Our target was a putative monooxygenase from bacteria. The site was a mostly helical stretch of its surface, rich in alanine, with a proline near the middle and acidic residues toward either end.

The target sequence: MPLTIIADIRAEAGREDLVHAELAKLVAPTRAEAGCLQYDLHRAHEDGRHFFFYETWEDRDLWQAHMAAPHIASYLAATEGAVASFTVTEMERVA

We began with a 93-residue minibinder that faced this site with its third and fourth helices: SEKEFKELLKYFKDVETPEEAKEAMKKVAEKLKEKLSYEEDRKKIDEILQQRIDVLEEHEVKKPKMLAIIGEQFIRYLLITVKRLLRERAKNQ

Computed backbone of the complex, before any changes:
């Protein structure tokens, strides 16, 4: 059964352009990963510091490999101190 | 397993420099390669190790907190990889 992920990322004030650029760098490598069915970056209309990924993965193990992948490590290093919050919600599609 | 993750995390206890982090990553890689019989599979672990070393060097990661975060991610990635390699070999039995 496919896994659906919502990743909620909020940049520190004044750091939103850096966070946006670094999140955008994740898109191509992540879409190339085994098991990635969907990986879409969104920016909230009401708060330009607030970003979402909407993701679909073949299974949870493949998503867990993604969360530990080298491009994720690069992202964490590049955005050190720039991300105010990060929250992940795991779910399954029901309709 | 979470127990195995916590045991391996001990290699990163008191890591404060990039050189210490790289050494800890090498020790973890060597420990996990003990579970693998095939040279091709052991080479994959070495490739993952080098990729993570490259991340530390490319970003000049020096702060102990970030070294720890990247080290934890490395351990998890290796554990998932080893689990998959072992499962794949078992399918051909």
């Amino acid at each position: 059964m496919p896994l659906t992920i919502i990743a909620d990322i909020r940049a520190e004030a004044g750091r939103e352009d850096l966070v946006h650029a670094e999140l955008a760098k994740l898109v191509a490598p992540t879409r190339a990963e085994a098991g990635c069915l969907q990986y879409d970056l969104h920016r909230a209309h009401e708060d330009g510091r607030h970003f979402f990924f909407y993701e679909t993965w073949e299974d949870r193990d493949l998503w867990q490999a993604h969360m530990a992948a080298p491009h994720i490590a690069s992202y964490l290093a590049a955005t050190e101190g720039a991300v105010a919050s990060f929250t992940v919600t795991e779910m399954e599609r029901v309709a | 397993s979470e127990k195995e993750f916590k045991e391996l995390l001990k290699y990163f206890k008191d890591v404060e420099t990039p050189e210490e982090a790289k050494e800890a990553m090498k020790k973890v890689a060597e420990k996990l390669k003990e579970k693998l019989s095939y040279e091709e599979d052991r080479k994959k672990i070495d490739e993952i190790l080098q990729q993570r070393i490259d991340v530390l060097e490319e970003h000049e990661v020096k702060k102990p907190k970030m070294l720890a975060i990247i080290g934890e991610q490395f351990i998890r990635y290796l554990l998932i990889t080893v689990k998959r390699l072992l499962r794949e070999r078992a399918k051909n039995q």

Every structure and binding effect you will meet here was computed, and none was measured. Each candidate was compared with its parent, the best design up to that point.

## Candidate 1: Val61→Gly and Gln73→Tyr

Val61→Gly changed a binder loop residue that grazed target Ala77, and Gln73→Tyr changed a fourth-helix residue resting on target Ala68. For this pair, predicted binding worsened sharply, and no reliable pose emerged. Glycine may have loosened the loop, or tyrosine may have been too bulky, but we could not separate the two. The parent stayed.

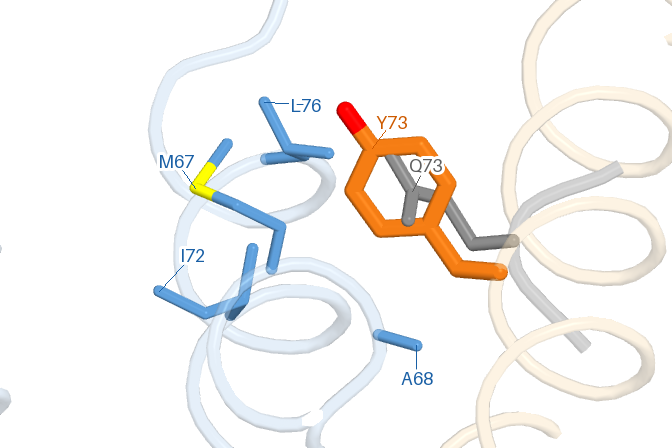
Gln73→Tyr near target Met67, Ala68, Ile72 and Leu76, with the old side chain gray, the new one orange and target residues blue. These views use one predicted model apiece and draw its polar contacts as dashes; some don't hold up in repeat predictions, and the text doesn't count them.

## Candidate 2: Val55→Met

On the binder's third helix, Val55 sat against target Ala73. The Val55→Met form was predicted to grip the target far less tightly and was dropped. Methionine reached target Ala73 and Ser74, and binder Lys63 picked up target Glu80, but binder Gln51, Arg52 and Tyr77 lost their packing on target Pro70, Ala73 and Ala65, respectively. The longer side chain probably nudged the helices out of position.

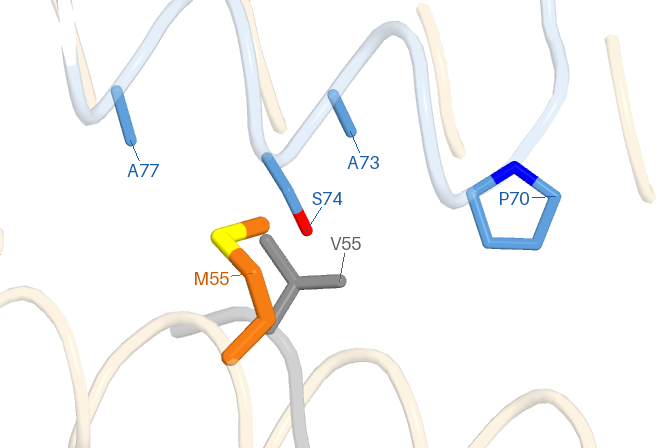
Val55→Met beside target Pro70, Ala73, Ser74 and Ala77.

## Candidate 3: Tyr77→Leu and Ile80→Val

Now to the binder's fourth helix, where Tyr77 covered target Ala65, Ala68, Ala69 and Pro70, and Ile80 met target Gln64 and Ala65. With Tyr77→Leu and Ile80→Val in place, the modelled binder fell far short of the parent and could not be placed with confidence. Both mutations trimmed nonpolar surface, which plausibly cost packing, though neither was tried alone. Neither was kept.

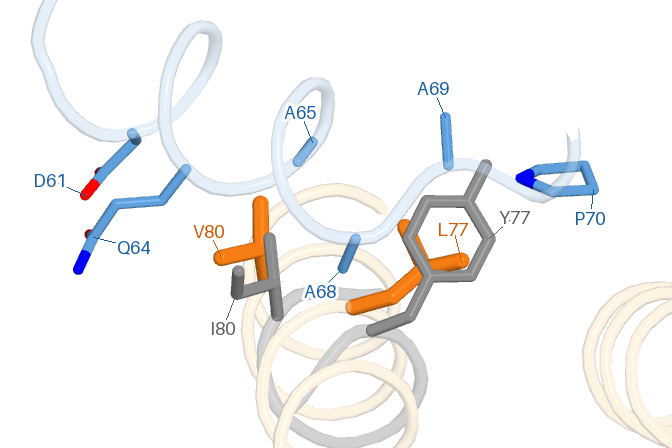
Tyr77→Leu and Ile80→Val with target Gln64, Ala65, Ala68, Ala69 and Pro70.

## Candidate 4: Gln73→Leu

Back at binder Gln73, which leaned on target Ala68, the mutation was Gln73→Leu alone. Here predicted binding improved greatly. Leucine kept target Ala68 and added target Ala73. Alanine's methyl group offers an amide no hydrogen bond, so a nonpolar side chain of similar size probably suited this patch better. This design became the parent.

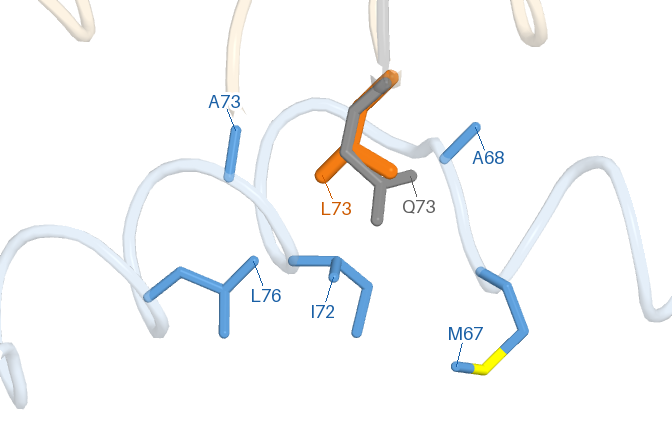
Gln73→Leu among target Met67, Ala68, Ile72, Ala73 and Leu76.

## Candidate 5: Lys63→Ser

Lys63, in the binder's loop, only brushed target Glu80. The Lys63→Ser form was expected to hold on about as tightly as the parent. Serine made a hydrogen bond to that glutamate, but at the rim of an interface such a bond may do little more than replace one to water. The parent was unchanged.

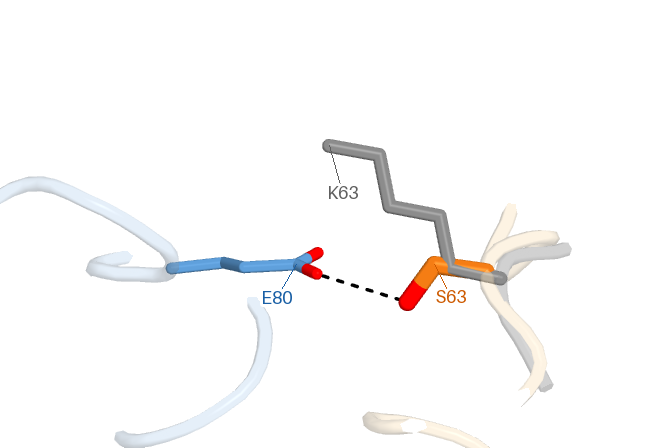
Lys63→Ser next to target Glu80.

## Candidate 6: Val55→Met and Lys63→Met

Binder Val55 still rested on target Ala73, and binder Lys63 still skimmed target Glu80. With Val55→Met and Lys63→Met in place, the binder was predicted to trail the parent badly, so both were dropped. Met63 hardly engaged the glutamate, while Met55 again extended to target Ser74. Binder Arg52 replaced Gln51 against target Pro70, and binder Ile70 lost target Ala73. Given its earlier showing alone, crowding by Met55 was the likelier cause.

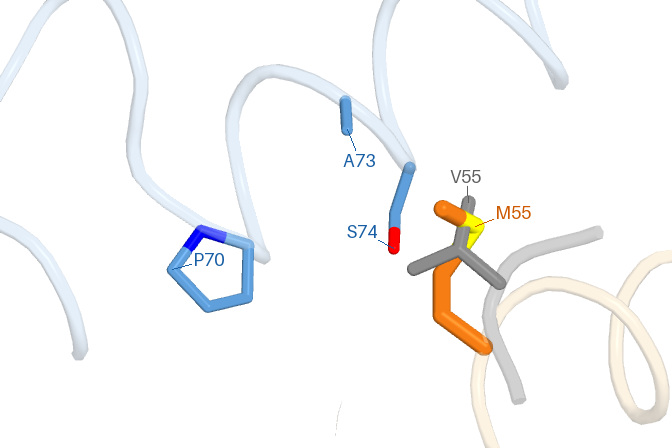
Val55→Met facing target Pro70, Ala73 and Ser74.

## Candidate 7: Leu73→Phe

Binder Leu73 lay across target Ala68 and Ala73. What did Leu73→Phe do? Computed binding worsened greatly, with no dependable pose, and leucine stayed. Being nonpolar was evidently not enough: a rigid ring may not have fitted between the closely apposed helices, which would also agree with the earlier tyrosine candidate.

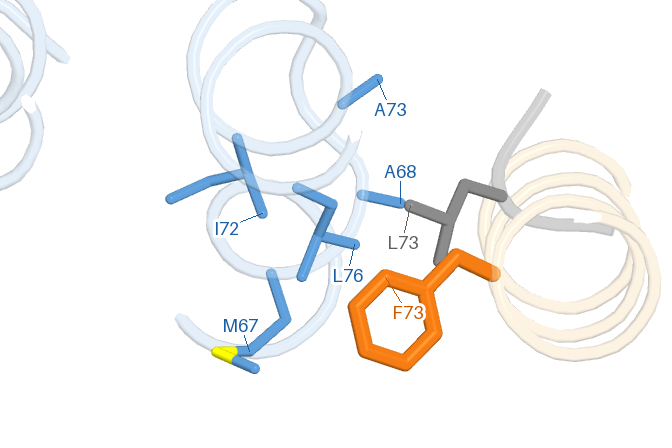
Leu73→Phe among target Met67, Ala68, Ile72, Ala73 and Leu76.

## Candidate 8: Met66→Ser

Early in the binder's fourth helix, Met66 lay against target Leu76, Ala77 and Glu80. The Met66→Ser form had a far weaker predicted grip and was set aside. No trustworthy complex was available to inspect, but serine is short and polar, and presumably could not cover the patch that methionine had.

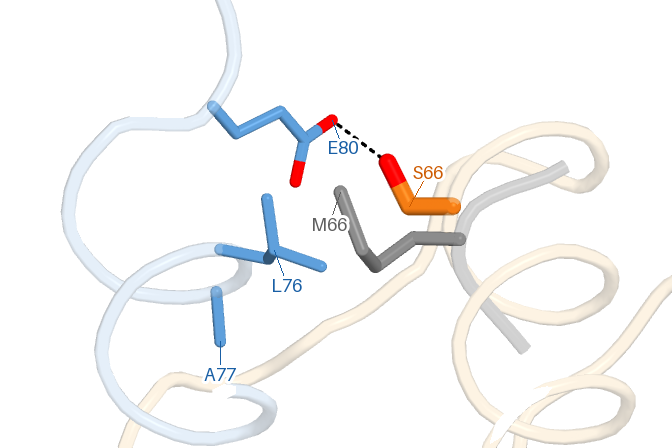
Met66→Ser opposite target Leu76, Ala77 and Glu80.

## Candidate 9: Ile80→His

Farther along that helix, binder Ile80 touched target Gln64 and Ala65. With Ile80→His in place, the modelled binder appeared to roughly match the parent. Histidine retained only target Ala65, suggesting that the glutamine contact was dispensable and that this position could accept some polarity. Isoleucine remained.

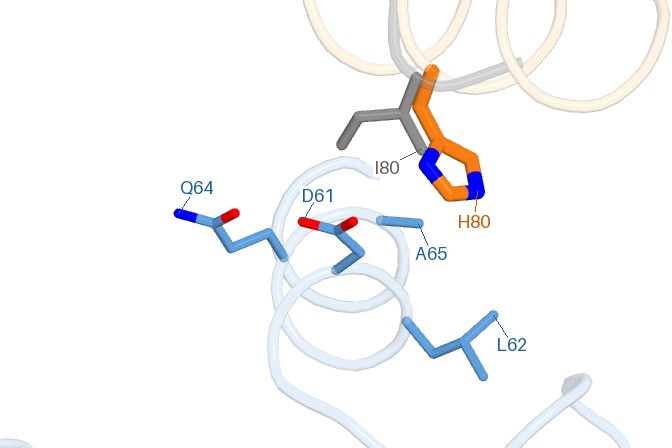
Ile80→His near target Asp61, Leu62, Gln64 and Ala65.

## Candidate 10: Arg87→Lys

Binder Arg87, late in the fourth helix, just reached target Asp61. After Arg87→Lys, predicted binding held about level. Lysine kept the positive charge but made no lasting contact with the target, so the original touch had probably mattered little. The mutation was not carried forward.

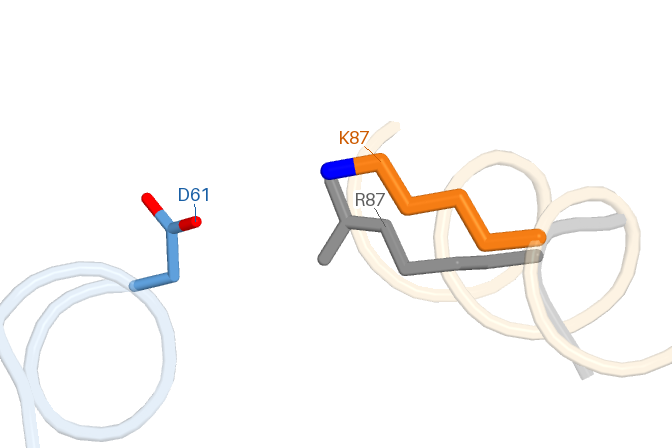
Arg87→Lys and target Asp61.

## Candidate 11: Gln51→Leu and His59→Ser

On the binder's third helix, Gln51 met target Pro70, and His59 spread over target Ser74, Ala77 and Ala78. The form carrying Gln51→Leu and His59→Ser was predicted to bind far less tightly, and its placement was uncertain. Disturbing both ends of this helix's footprint may have unseated it, although either mutation could have been responsible. Both were discarded.

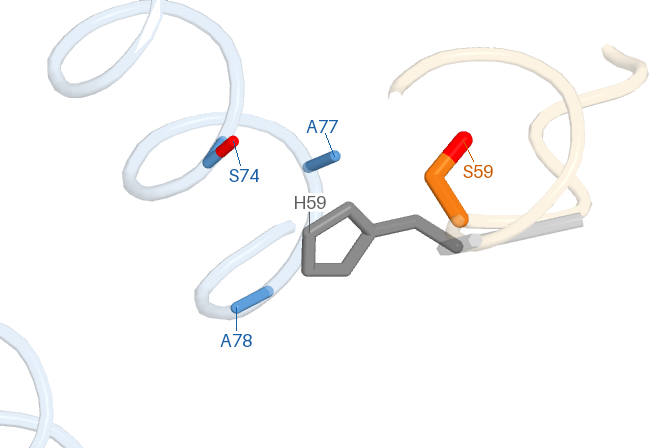
His59→Ser, laid onto the parent's pose, with target Ser74, Ala77 and Ala78.

## Candidate 12: Ile80→Trp

We return to binder Ile80 and its target neighbours, Gln64 and Ala65. With Ile80→Trp in place, the binder was predicted to underperform the parent. Tryptophan kept target Ala65 and hydrogen-bonded to target Asp61, but binder Ile70 came away from target Ala73. Since the smaller histidine had been tolerated, bulk may have tilted the helix. The parent stood.

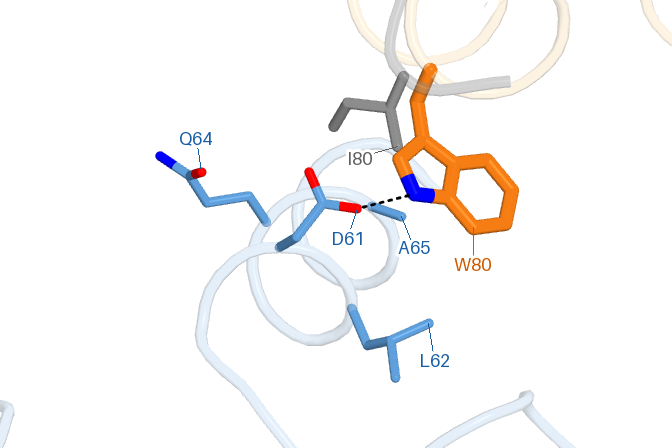
Ile80→Trp near target Asp61, Leu62, Gln64 and Ala65.

## Candidate 13: Met66→Gln

Met66→Gln put a side chain of similar length where the binder's methionine met target Leu76, Ala77 and Glu80. Computed binding worsened sharply. Glutamine still touched Glu80 and hydrogen-bonded to the backbone of Leu76, but no longer packed against Leu76 or Ala77. Taken with serine, this suggested that the position needed nonpolar coverage as well as reach. Methionine stayed.

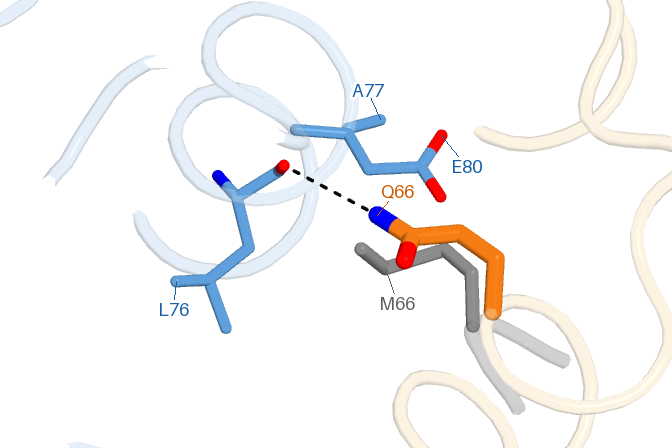
Met66→Gln opposite target Leu76, Ala77 and Glu80.

## Candidate 14: Arg52→Phe and Glu60→Arg

Arg52, on the binder's third helix, hydrogen-bonded to the backbone of target Ala68 and touched target Ala73. Glu60, in the binder's loop, had no regular partner on the target. The form with Arg52→Phe and Glu60→Arg was predicted to grip more tightly, and it became the parent.

Phe52 gave up the hydrogen bond and settled over target Pro70 and Ala73, while Arg60 formed no persistent contact. Target Ser74 also gained packing from binder Val55 and a hydrogen bond from binder His59. Aromatic rings often sit well on proline, so phenylalanine was the tempting explanation, but the charge reversal in the loop could also have contributed.

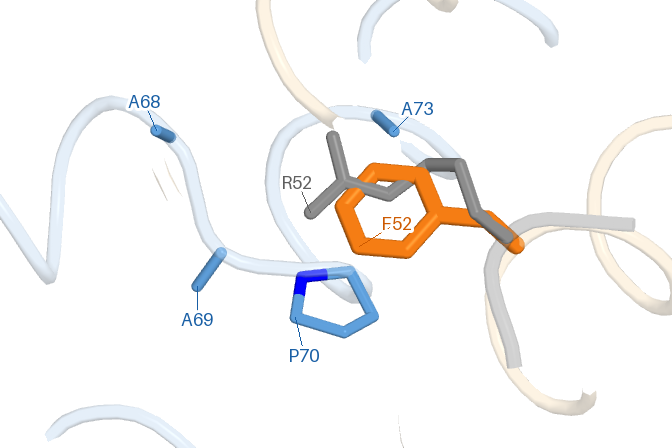
Arg52→Phe beside target Ala68, Ala69, Pro70 and Ala73.

## Candidate 15: Phe52→Val and Leu73→Ile

Binder Phe52 now covered target Pro70 and Ala73, and binder Leu73 spanned target Ala68 and Ala73. With Phe52→Val and Leu73→Ile in place, the modelled binder fell far behind the parent. Valine lost steady contact, and isoleucine kept only target Ala68. Binder His59, Met66 and Tyr77 each shed some packing too. Both replacements branch close to the backbone, which may have cost reach and helix stability. Neither was kept.

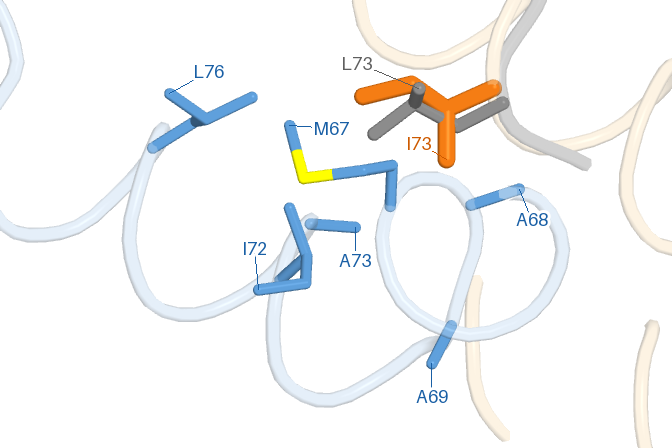
Leu73→Ile among target Met67, Ala68, Ala69, Ile72, Ala73 and Leu76.

## Candidate 16: Phe52→Tyr

Phe52→Tyr added a hydroxyl to the binder ring lying on target Pro70 and Ala73. Predicted binding held roughly steady. Tyrosine kept both contacts and made a hydrogen bond to the backbone of target Ala68. The ring probably supplied what mattered, with the new bond merely repaying the cost of shedding water. Phenylalanine remained.

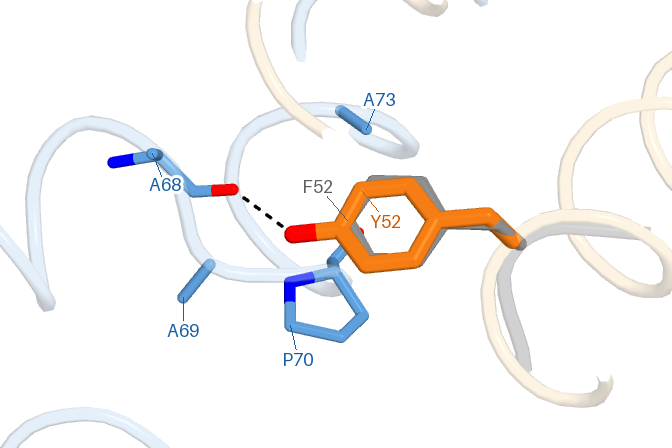
Phe52→Tyr beside target Ala68, Ala69, Pro70 and Ala73.

## Candidate 17: His59→Asp

Binder His59 rested on target Ser74, Ala77 and Ala78, with a hydrogen bond to the serine. The His59→Asp form was expected to grip about as tightly, and was not adopted. Aspartate made no stable contact, and binder Phe52 lost target Ala73. However, binder Glu58 hydrogen-bonded to target Ser74, while binder Val55 and Arg60 picked up target Pro70 and Ala77, respectively. These neighbours may have made up the loss.

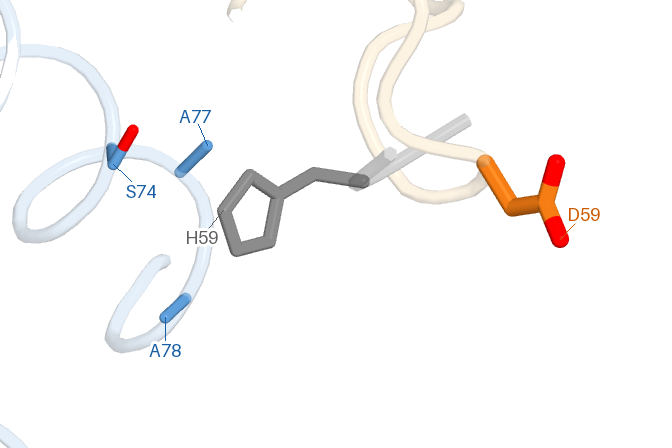
His59→Asp facing target Ser74, Ala77 and Ala78.

## What the predictions favored

The best design was candidate 14, which carried Arg52→Phe, Glu60→Arg and Gln73→Leu. Its predicted binding was far better than the starting design's, and its interface was modelled with confidence.

Its sequence: SEKEFKELLKYFKDVETPEEAKEAMKKVAEKLKEKLSYEEDRKKIDEILQQFIDVLEEHRVKKPKMLAIIGELFIRYLLITVKRLLRERAKNQ

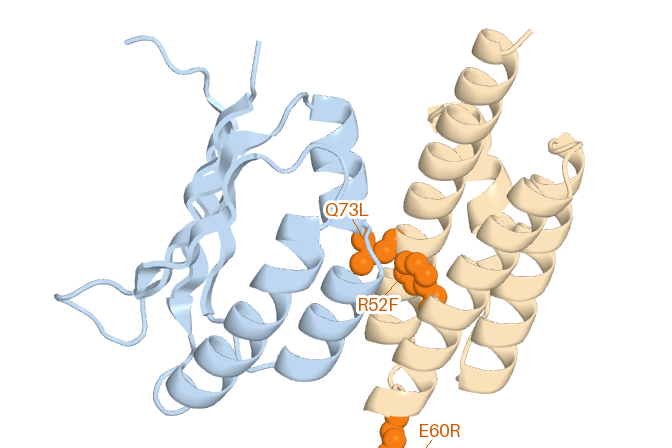
The whole final complex, with the target pale blue, the binder pale orange and the side chains that differ from the start as orange spheres.

So what did this target want? The predictions favored closely fitted nonpolar side chains over its alanine-rich surface. The clearest cases on the binder were leucine at 73, against target Ala68 and Ala73; methionine at 66, over target Leu76 and Ala77; and compact valine at 55. Phenylalanine or tyrosine at binder position 52 and tyrosine at 77 also appeared to suit the region around target Pro70, although the case for needing those rings came from paired mutations.

The edges were more forgiving. Binder positions 63 and 87 accepted serine and lysine, respectively, 80 accepted histidine, and 59 accepted aspartate as its neighbours took up contacts.

On the binder, the predictions argued against a ring at 73, methionine at 55, tryptophan at 80 and polar side chains at 66, and they advised caution about shrinking 52 or 77. No single mutation that added a hydrogen bond improved predicted binding, so on this surface they favored fitting the nonpolar side chains first.